# Antibody Fv variants against a PqqD family protein from [Ruminococcus] lactaris

The site on this PqqD family protein from [Ruminococcus] lactaris poses a mixed chemical problem. An exposed strand offers backbone hydrogen bonds, while neighboring helices and loops set hydrophobic side chains among acidic, basic and amide groups. An antibody must cover the nonpolar surface without leaving buried polar groups unpaired. All structures and binding effects described here are computational estimates that await experimental testing.

Target sequence: MKIKEGYILDEIGDQKVAISLKCGENDFSEMIKLNEIGAFLWEKLSEDIEEEKLVEAVTEAYDIDSATARKDIRSFTETLEKNGILER

Starting Fv: VH: QVQLQQSGPRLVRPSQTLSLTCAISGDSITAGRNSWSWIRQSPSRGLEWLGRTQVRLAQINKYAVSVESRITVNPDTSRNQFTLQLNSVTPEDTALYYCARRTDLSERVPKGEYWGQGTLVTVSS VL: QSALTQPASVSGSPGQSITISCTGTSSDVGNLDSVHWYQQHPDKAPKVLLYEVSERASGVSSRFSGSKSGNTASLTISGLQAEDQADYHCQSDLPGGIWVFGGGTKLTVL

Computed backbone of the complex, before any changes:
């Protein structure tokens, strides 16, 4: 699974944001704000990666158990997919 | 028992910012797979979706192209509400404004769709 | 951006059946199952009537049915009653969570 082409990650003040480069190609515009863990996951999803590798990356970088990490990762990737940002 | 209660001014001058609030009771703005939208209705345009916010692990906002340069939808998780700001209004923005919550309507136990009561906003000098 | 096309008005007599059409493209109707219908009485917010083309919302009479063929979704009301006099809106959920509405249809019960 991977984030679709045409996004860049940027920072405005302390806020991580994802910016769509496909302006004018869609019937909508979007604004995406990410917390620290969200930005971490976003960077890992910039390349094709399996869910278990994401879980491993989170548990290695943060003091979070695998079950909690998996739940958060599934919620995040499901949200991105439903919003047309993630491809499987 | 989910209720969406709208508030805000009903008269706005041209070039000013239209600002409306939708307060949520009986649900949390971050709960489930809910998305929170603003829709308006006028005789000339019918129902027009303006934009939405979804707040789980990320805040993801989507805006209609027709208003994208002027619109902001802001969730406020601490007050359990969300706001519409529409900048640089003209008389063409005179409409009945609704907020709405949508959950996946195809779920076997759907939480349904809820709409606020509507706020008629007139843009006039 | 693009509104779905509905007839501006439809009329029928009590007991009759009527059909309201909602026409779009393959990308907003034809290839999607996420086409919904709303009923709106005067001075009221719209309420979901049908979702996913043909599924009735809770408490909606079986007199209301939906179908889709090609790029056109249809709402059929059988056994027309005075209470059915309202505005009817079709709405499609586009990929990415975007809403598109039809122009609306005023149903008059004669």
């Amino acid at each position: 699974m991977k984030i679709k082409e045409g996004y860049i990650l940027d920072e405005i003040g302390d806020q991580k944001v994802a910016i769509s480069l496909k302006c004018g190609e869609n019937d909508f515009s979007e604004m995406i704000k990410l917390n620290e863990i969200g930005a971490f996951l976003w960077e890992k999803l910039s390349e094709d990666i399996e869910e278990e590798k994401l879980v491993e990356a989170v548990t290695e970088a943060y003091d979070i158990d695998s079950a909690t990490a998996r739940k958060d990762i599934r919620s995040f990737t499901e949200t991105l997919e439903k919003n047309g940002i993630l491809e499987r | 028992q989910v209720q969406l209660q709208q508030s805000g001014p009903r008269l706005v001058r041209p070039s000013q910012t239209l600002s409306l609030t939708c307060a949520i009771s009986g649900d949390s703005i971050t709960a489930g797979r809910n998305s929170w939208s603003w829709i308006r209705q006028s005789p000339s345009r019918g129902l027009e979706w303006l934009g939405r916010t979804q707040v789980r692990l990320a805040q993801i906002n989507k805006y209609a192209v027709s208003v994208e340069s002027r619109i902001t939808v802001n969730p406020d998780t601490s007050r359990n509400q969300f706001t519409l700001q529409l900048n640089s209004v003209t008389p063409e923005d005179t409409a009945l404004y609704y907020c709405a919550r949508r959950t996946d309507l195809s779920e076997r136990v759907p939480k349904g769709e809820y709409w606020g009561q509507g706020t008629l906003v007139t843009v006039s000098s | 951006q693009s509104a779905l096309t509905q007839p501006a008005s439809v009329s029928g007599s009590p007991g009759q059946s009527i059909t309201i059409s909602c026409t779009g493209t393959s990308s907003d109707v034809g290839n999607l199952d996420s086409v919904h219908w709303y009923q709106q009485h005067p001075d009221k917010a719209p309420k979901v009537l049908l979702y996913e083309v043909s599924e009735r919302a809770s408490g909606v009479s079986s007199r209301f049915s939906g179908s889709k063929s090609g790029n056109t979704a249809s709402l059929t009301i059988s056994g027309l009653q005075a209470e059915d006099q309202a505005d009817y809106h079709c709405q499609s959920d586009l990929p990415g969570g975007i809403w598109v509405f039809g122009g609306g249809t005023k149903l008059t019960v004669l």

Numbering is sequential along each chain and follows no antibody scheme. Antibody residues are marked heavy or light, and unmarked residues belong to the target. In the starting model, CDR-H2 and the adjoining framework pair with the target backbone at S29, M31 and K33 and reach the helix spanning D72 to N83. CDR-H1 and CDR-H3 add salt bridges to E78 and K82, and CDR-L3 rests against F28. Each mutant is made from and compared with the baseline, the best design up to that point.

Mutant 1. Heavy R33Y/Q59E is combined with light G96R. In the baseline, heavy R33 forms a salt bridge with E78, heavy Q59 lies against K33 and pairs with its backbone, and light G96 grazes K82, N83 and G84. The combination is predicted to destabilize the complex and is not retained. No reliable pose emerges. Removing the salt bridge and placing an arginine near K82 are plausible costs, but their effects cannot be separated.

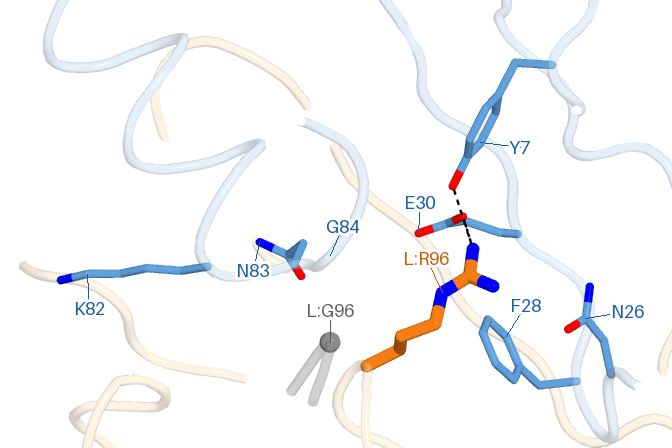
Light G96R near F28, K82, N83 and G84, with the old side chain in gray, the new one in orange and target residues in blue. These views use one predicted model apiece and draw its polar contacts as dashes; the text follows the consensus of the predictions, so the two can differ.

Mutant 2. Light G96H alone replaces the glycine that skims K82, N83 and G84. The modelled interface improves, and this mutant becomes the baseline. The histidine packs against N83 and G84 and hydrogen-bonds to the G84 backbone. Its ring probably suits the end of this helix because it supplies both a flat packing surface and a polar nitrogen.

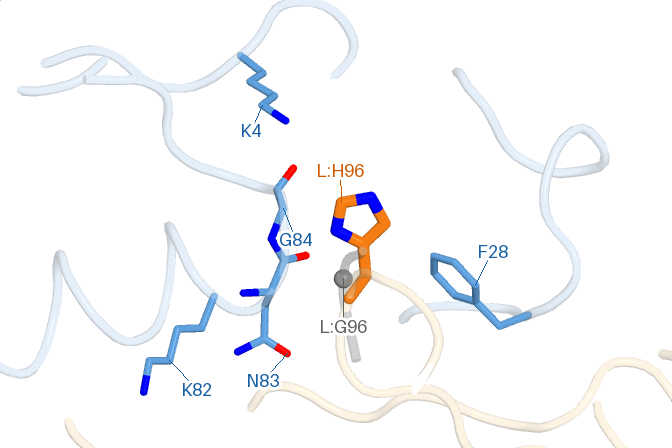
Light G96H with F28, K82, N83 and G84.

Mutant 3. Heavy I60M alters a side chain nestled among I32, N83 and I85. The predicted loss is large. The mutant cannot be placed with confidence, so its contacts are unknown. Both residues are hydrophobic, which suggests that the compact, branched shape of isoleucine matters here.

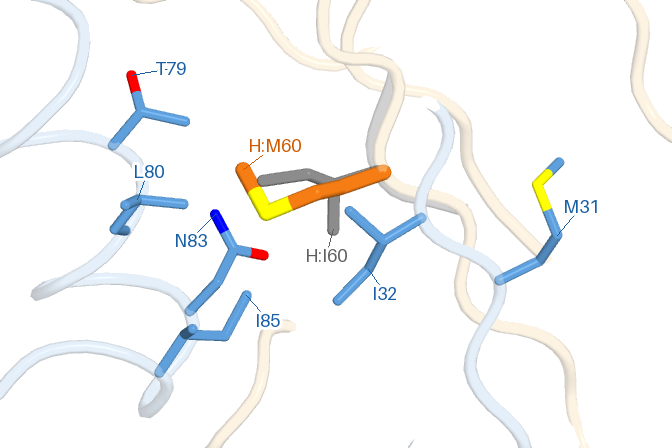
Heavy I60M, laid onto the earlier design's pose, with I32, N83 and I85.

Mutant 4. Heavy Q54L/L57M/N61D changes three CDR-H2 residues. Heavy Q54 hydrogen-bonds to N83, heavy L57 touches D72 and F76 and pairs with the N35 backbone, and heavy N61 makes both packing and backbone contact with M31. The set is computed to be strongly unfavorable. Heavy M57 reaches further, adding packing with N35, I37 and L41, but heavy L54 trades the N83 bond for contact with T79, and heavy D61 keeps only its backbone bond. The salt bridge from heavy D104 to K82 also disappears. The lost polar interactions may outweigh the extra packing.

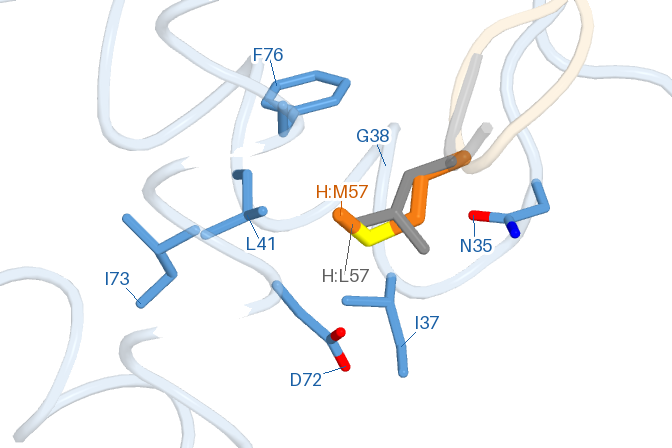
Heavy L57M with N35, I37, L41, D72 and F76.

Mutant 5. Light H96N substitutes an amide for the ring that lies against N83 and G84 and bonds to the G84 backbone. The modelled interface deteriorates sharply. The asparagine only brushes K82 and N83, and the pose shifts: heavy R56 exchanges its S75 hydrogen bond for a D72 salt bridge, and heavy L57 moves from D72 to I37. Polarity without the ring's size and shape appears insufficient.

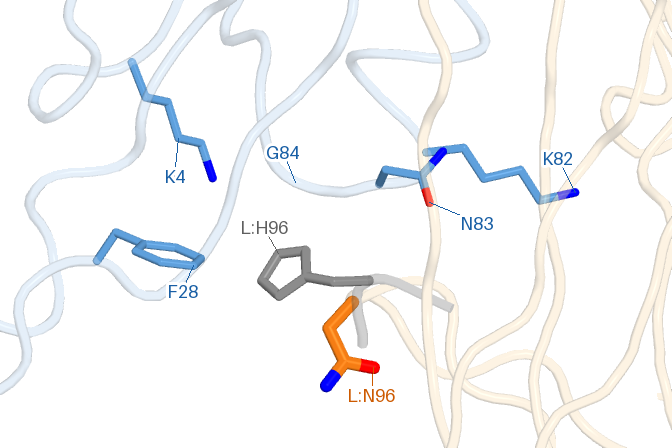
Light H96N with K82, N83 and G84.

Mutant 6. Heavy A58W puts an indole in place of a methyl group in marginal contact with K33, L34 and F76. It is predicted to destabilize the complex severely, and no dependable pose is found. The space between the target's strand and helix is probably too narrow for tryptophan.

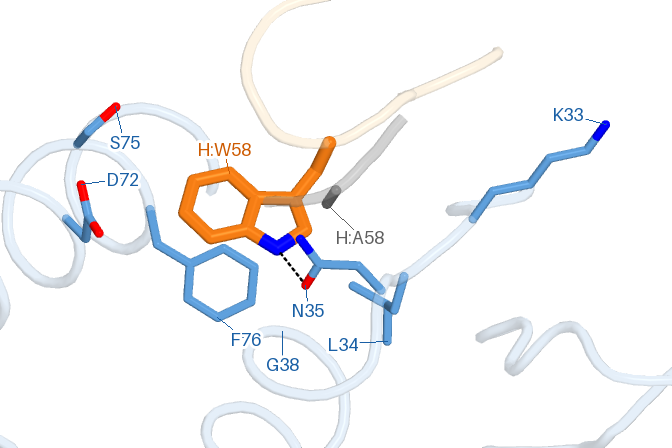
Heavy A58W with K33, L34 and F76.

Mutant 7. Heavy R52S shortens a side chain that hydrogen-bonds to N83. The result is a predicted loss. Serine makes no persistent target contact, and the bond from light H96 to G84 is also lost. The long arginine may both satisfy N83 and help hold the neighboring contacts in place.

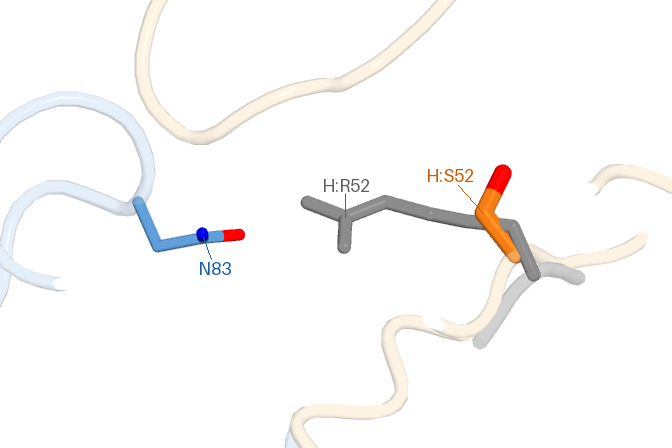
Heavy R52S with N83.

Mutant 8. Heavy R52N/Q59Y/N61Y replaces the same N83 partner, together with the two residues that pack against and pair with K33 and M31. The modelled interface deteriorates greatly, leaving no trustworthy pose. Asparagine may fall short of N83, and two tyrosines may crowd the paired strands, although neither effect is isolated.

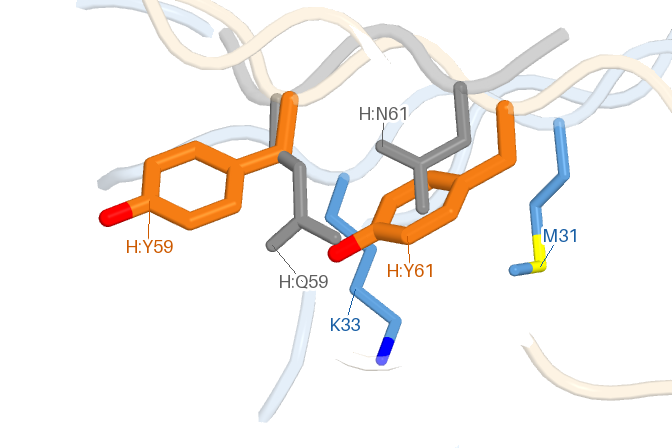
Heavy Q59Y/N61Y with M31 and K33.

Mutant 9. Heavy R52A/I60P/N61S alters, respectively, a hydrogen-bond donor to N83, the residue seated among I32, N83 and I85, and the partner of M31. A large loss is predicted, and the binding geometry is unresolved. Alanine cannot keep the side-chain bond, and proline could distort the segment that runs along the target strand.

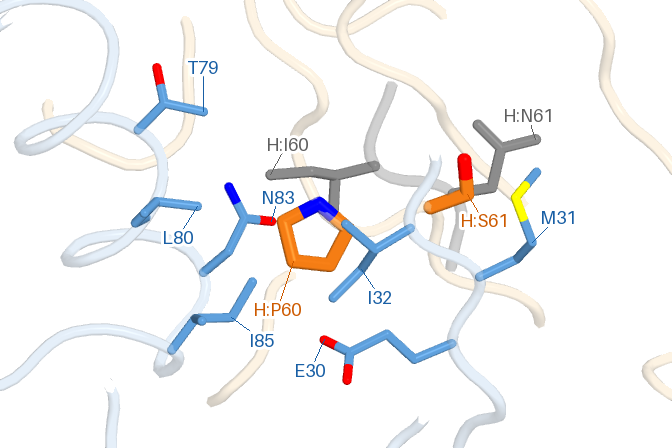
Heavy I60P/N61S, laid onto the earlier design's pose, with M31, I32, N83 and I85.

Mutant 10. Heavy L57F enlarges the leucine that contacts D72 and F76 and pairs with the N35 backbone. The mutation is computed to be highly unfavorable. Phenylalanine keeps those contacts and adds I37, while heavy R56 gains a salt bridge to D72 and light Q1 leaves D27. These contacts do not explain so large a loss, though the rigid ring may fit only with strain.

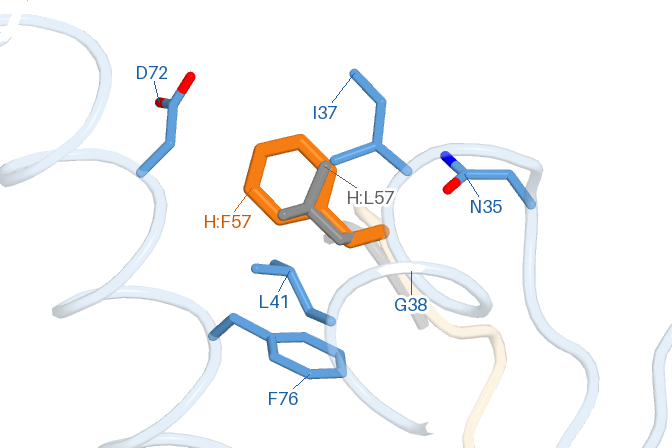
Heavy L57F with N35, I37, D72 and F76.

Mutant 11. Heavy L57I/I60L is joined by light G97A. Heavy L57 meets N35, D72 and F76, heavy I60 meets I32, N83 and I85, and light G97 just reaches K82. Together the mutations are predicted to destabilize the complex markedly, and no pose is well defined. The isomer swaps preserve size and hydrophobicity, so altered branching or the added methyl in CDR-L3 may be responsible.

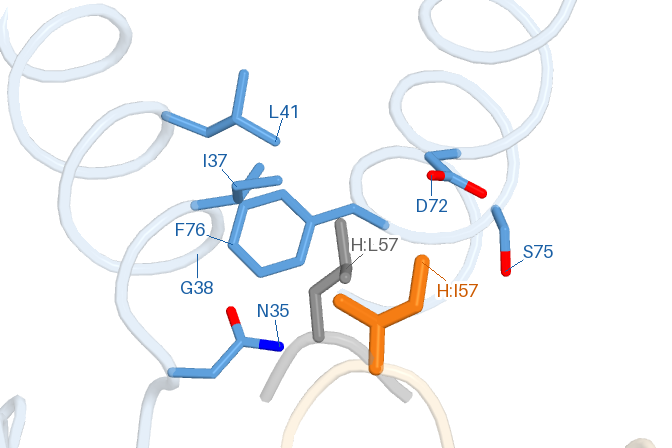
Heavy L57I with N35, I37, D72 and F76.

Mutant 12. Heavy Q54T places a shorter polar residue where glutamine hydrogen-bonds to N83. The modelled interface deteriorates severely, and the mutant's placement is uncertain. Threonine probably cannot span the distance to N83.

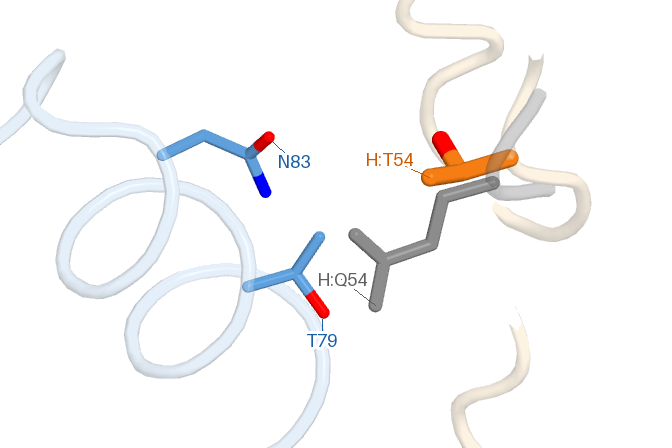
Heavy Q54T with T79 and N83.

Mutant 13. Light H96L puts an aliphatic side chain in place of the histidine that contacts N83 and bonds to G84. This is computed to be unfavorable. Leucine packs against F28 and G84 but forms no hydrogen bond, and light Q1 loses contact with D27. The penalty is smaller than with asparagine, suggesting that bulk supplies part of what histidine offers.

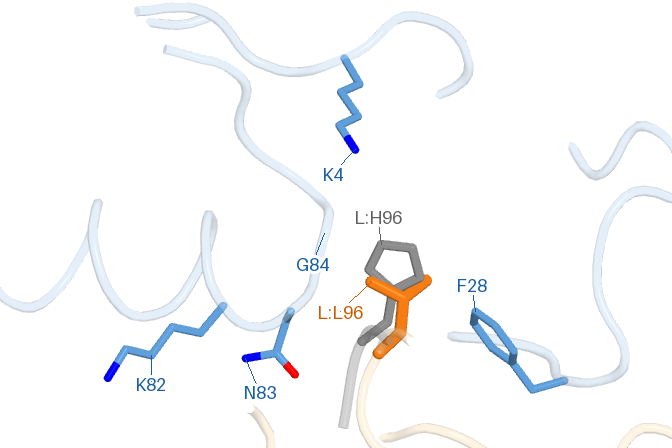
Light H96L with F28, N83 and G84.

Mutant 14. Heavy Q54Y exchanges the amide bonded to N83 for a phenol. A large predicted loss follows, with no reliable pose to inspect. Taken with the threonine mutant, this suggests that a hydroxyl on a shorter or bulkier side chain cannot reproduce glutamine's geometry.

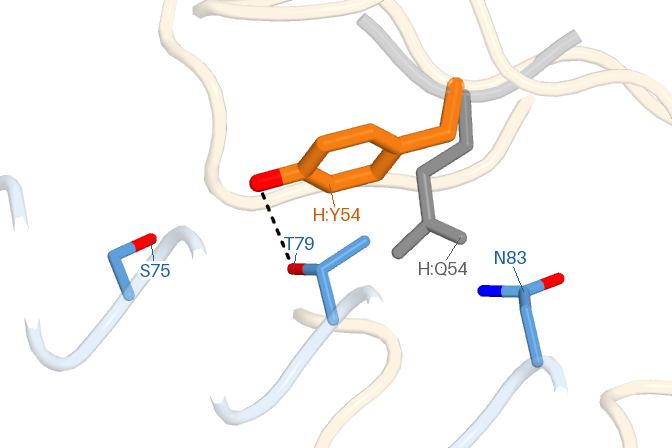
Heavy Q54Y with S75, T79 and N83.

Mutant 15. Heavy R56F replaces an arginine that hydrogen-bonds to S75. The mutation is predicted to stabilize the complex and joins light H96 in the baseline. Phenylalanine lies against D72 and S75, heavy L57 shifts from D72 to I37, and light Q1 leaves D27. Covering this helix surface with a ring is apparently worth more than the hydrogen bond, for which water may compete.

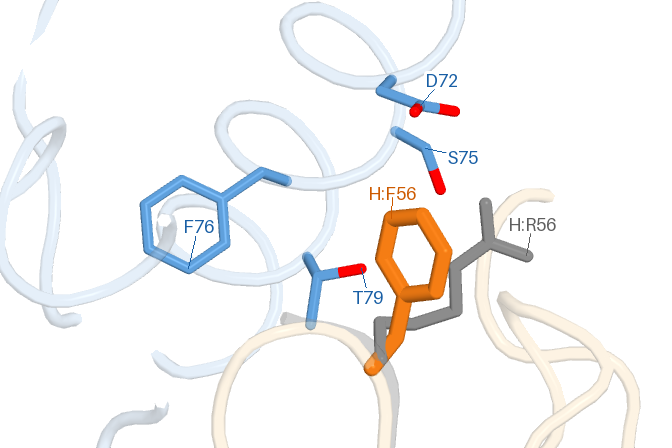
Heavy R56F with D72, S75, F76 and T79.

Mutant 16. Heavy D104G accompanies light H96G/I98V. In the current baseline, heavy D104 only grazes K82, light H96 rests on F28 and G84, and light I98 also contacts F28. The modelled interface deteriorates. Light V98 still meets F28 and heavy E68 gains a hydrogen bond to S29, but heavy G104 has no lasting contact and light G96 makes only faint ones. Removal of the histidine probably contributes, given mutant 2.

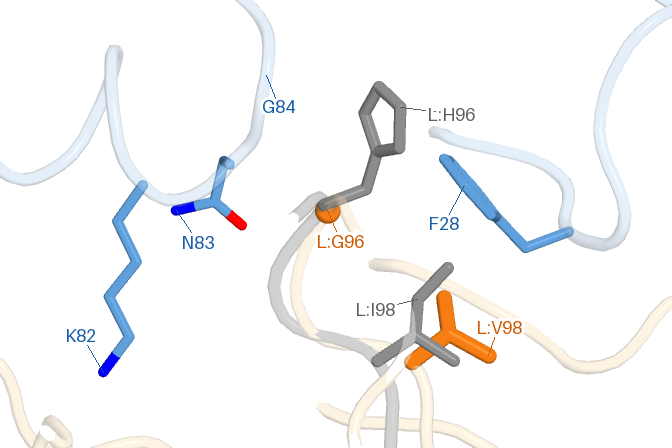
Light H96G/I98V with F28, K82, N83 and G84.

Mutant 17. Heavy R108G removes a CDR-H3 side chain that has no stable contact with the target. The outcome is a predicted loss. Glycine makes no stable contact either, yet three interactions vanish elsewhere: heavy I60 with I32, heavy K62 with F28, and the backbone bond of heavy N61 with M31. The effect seems indirect, perhaps arising from a change in loop conformation.

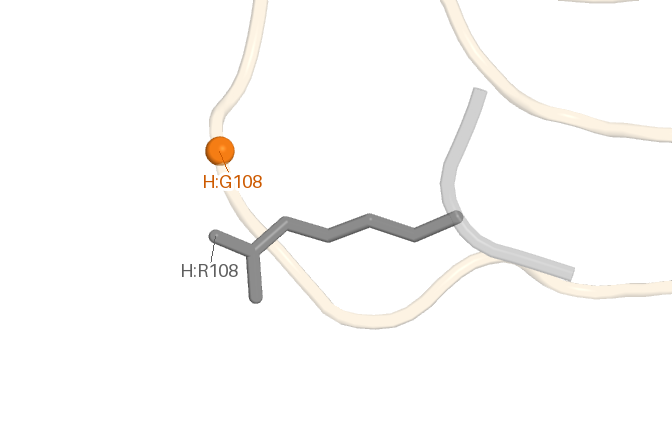
Heavy R108G, with the old binder laid onto the new pose and no target residue near enough to draw.

Mutant 18. Heavy L105G/E107G/R108G repeats that mutation and also removes two side chains that skim K82. The combination yields a predicted gain and becomes the baseline. Heavy G105 brushes E78, the backbone of heavy G107 hydrogen-bonds to E78, and that of heavy G108 bonds to E78 and K82. Heavy R33 adds a backbone hydrogen bond with S75, and heavy A58 packs against F76. The three interactions lost in mutant 17 are lost again, but here the more flexible loop probably approaches the helix closely enough to compensate. No single mutation can be credited.

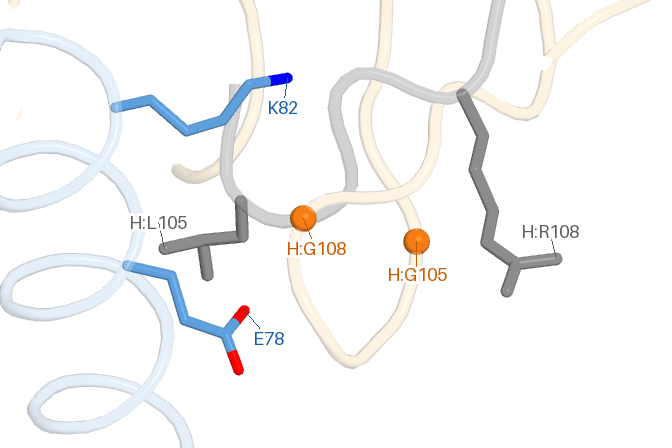
Heavy L105G/R108G, with the old binder laid onto the new pose, beside E78 and K82.

The best design overall is mutant 18, which carries heavy R56F/L105G/E107G/R108G and light G96H. It is computed to be far more favorable than the start, and its interface is modelled with confidence.

Final Fv: VH: QVQLQQSGPRLVRPSQTLSLTCAISGDSITAGRNSWSWIRQSPSRGLEWLGRTQVFLAQINKYAVSVESRITVNPDTSRNQFTLQLNSVTPEDTALYYCARRTDGSGGVPKGEYWGQGTLVTVSS VL: QSALTQPASVSGSPGQSITISCTGTSSDVGNLDSVHWYQQHPDKAPKVLLYEVSERASGVSSRFSGSKSGNTASLTISGLQAEDQADYHCQSDLPHGIWVFGGGTKLTVL

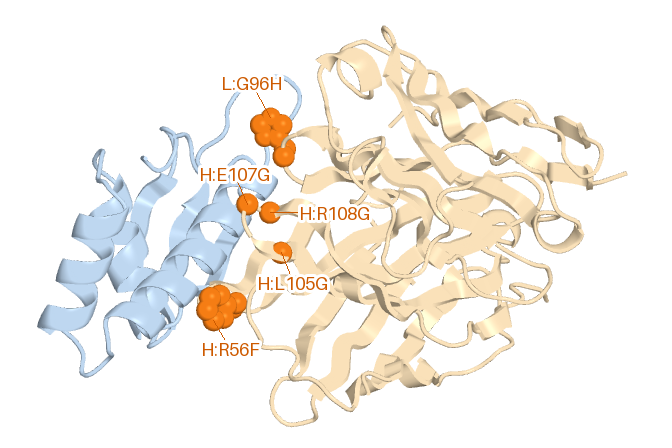
The final complex, with the target in pale blue, the antibody in pale orange and side chains that differ from the start as orange spheres.

The predictions favor a binder built around CDR-H2, with heavy L57 and heavy Q59 pairing with the backbone at N35 and K33. N83 is the polar center and favors long hydrogen-bonding partners: heavy R52, heavy Q54 and heavy K62, the last also forming a salt bridge with E30. The preferred nonpolar residues are phenylalanine at heavy 56 over D72 and S75, leucine at heavy 57 against I37 and F76, a small alanine at heavy 58, and isoleucine at heavy 60 beside N83 and I85.

At E78 and K82, the best model combines salt bridges from heavy R33 and heavy D104 with backbone bonds from a glycine-rich CDR-H3 and from light G97. Histidine is the preferred residue among those tried at light 96, although it is not a principal contact in the final model. The predictions disfavor shortening heavy R52, replacing heavy Q54, placing large rings at heavy 57 or 58, reshaping heavy I60, and introducing heavy R108G without the accompanying glycines.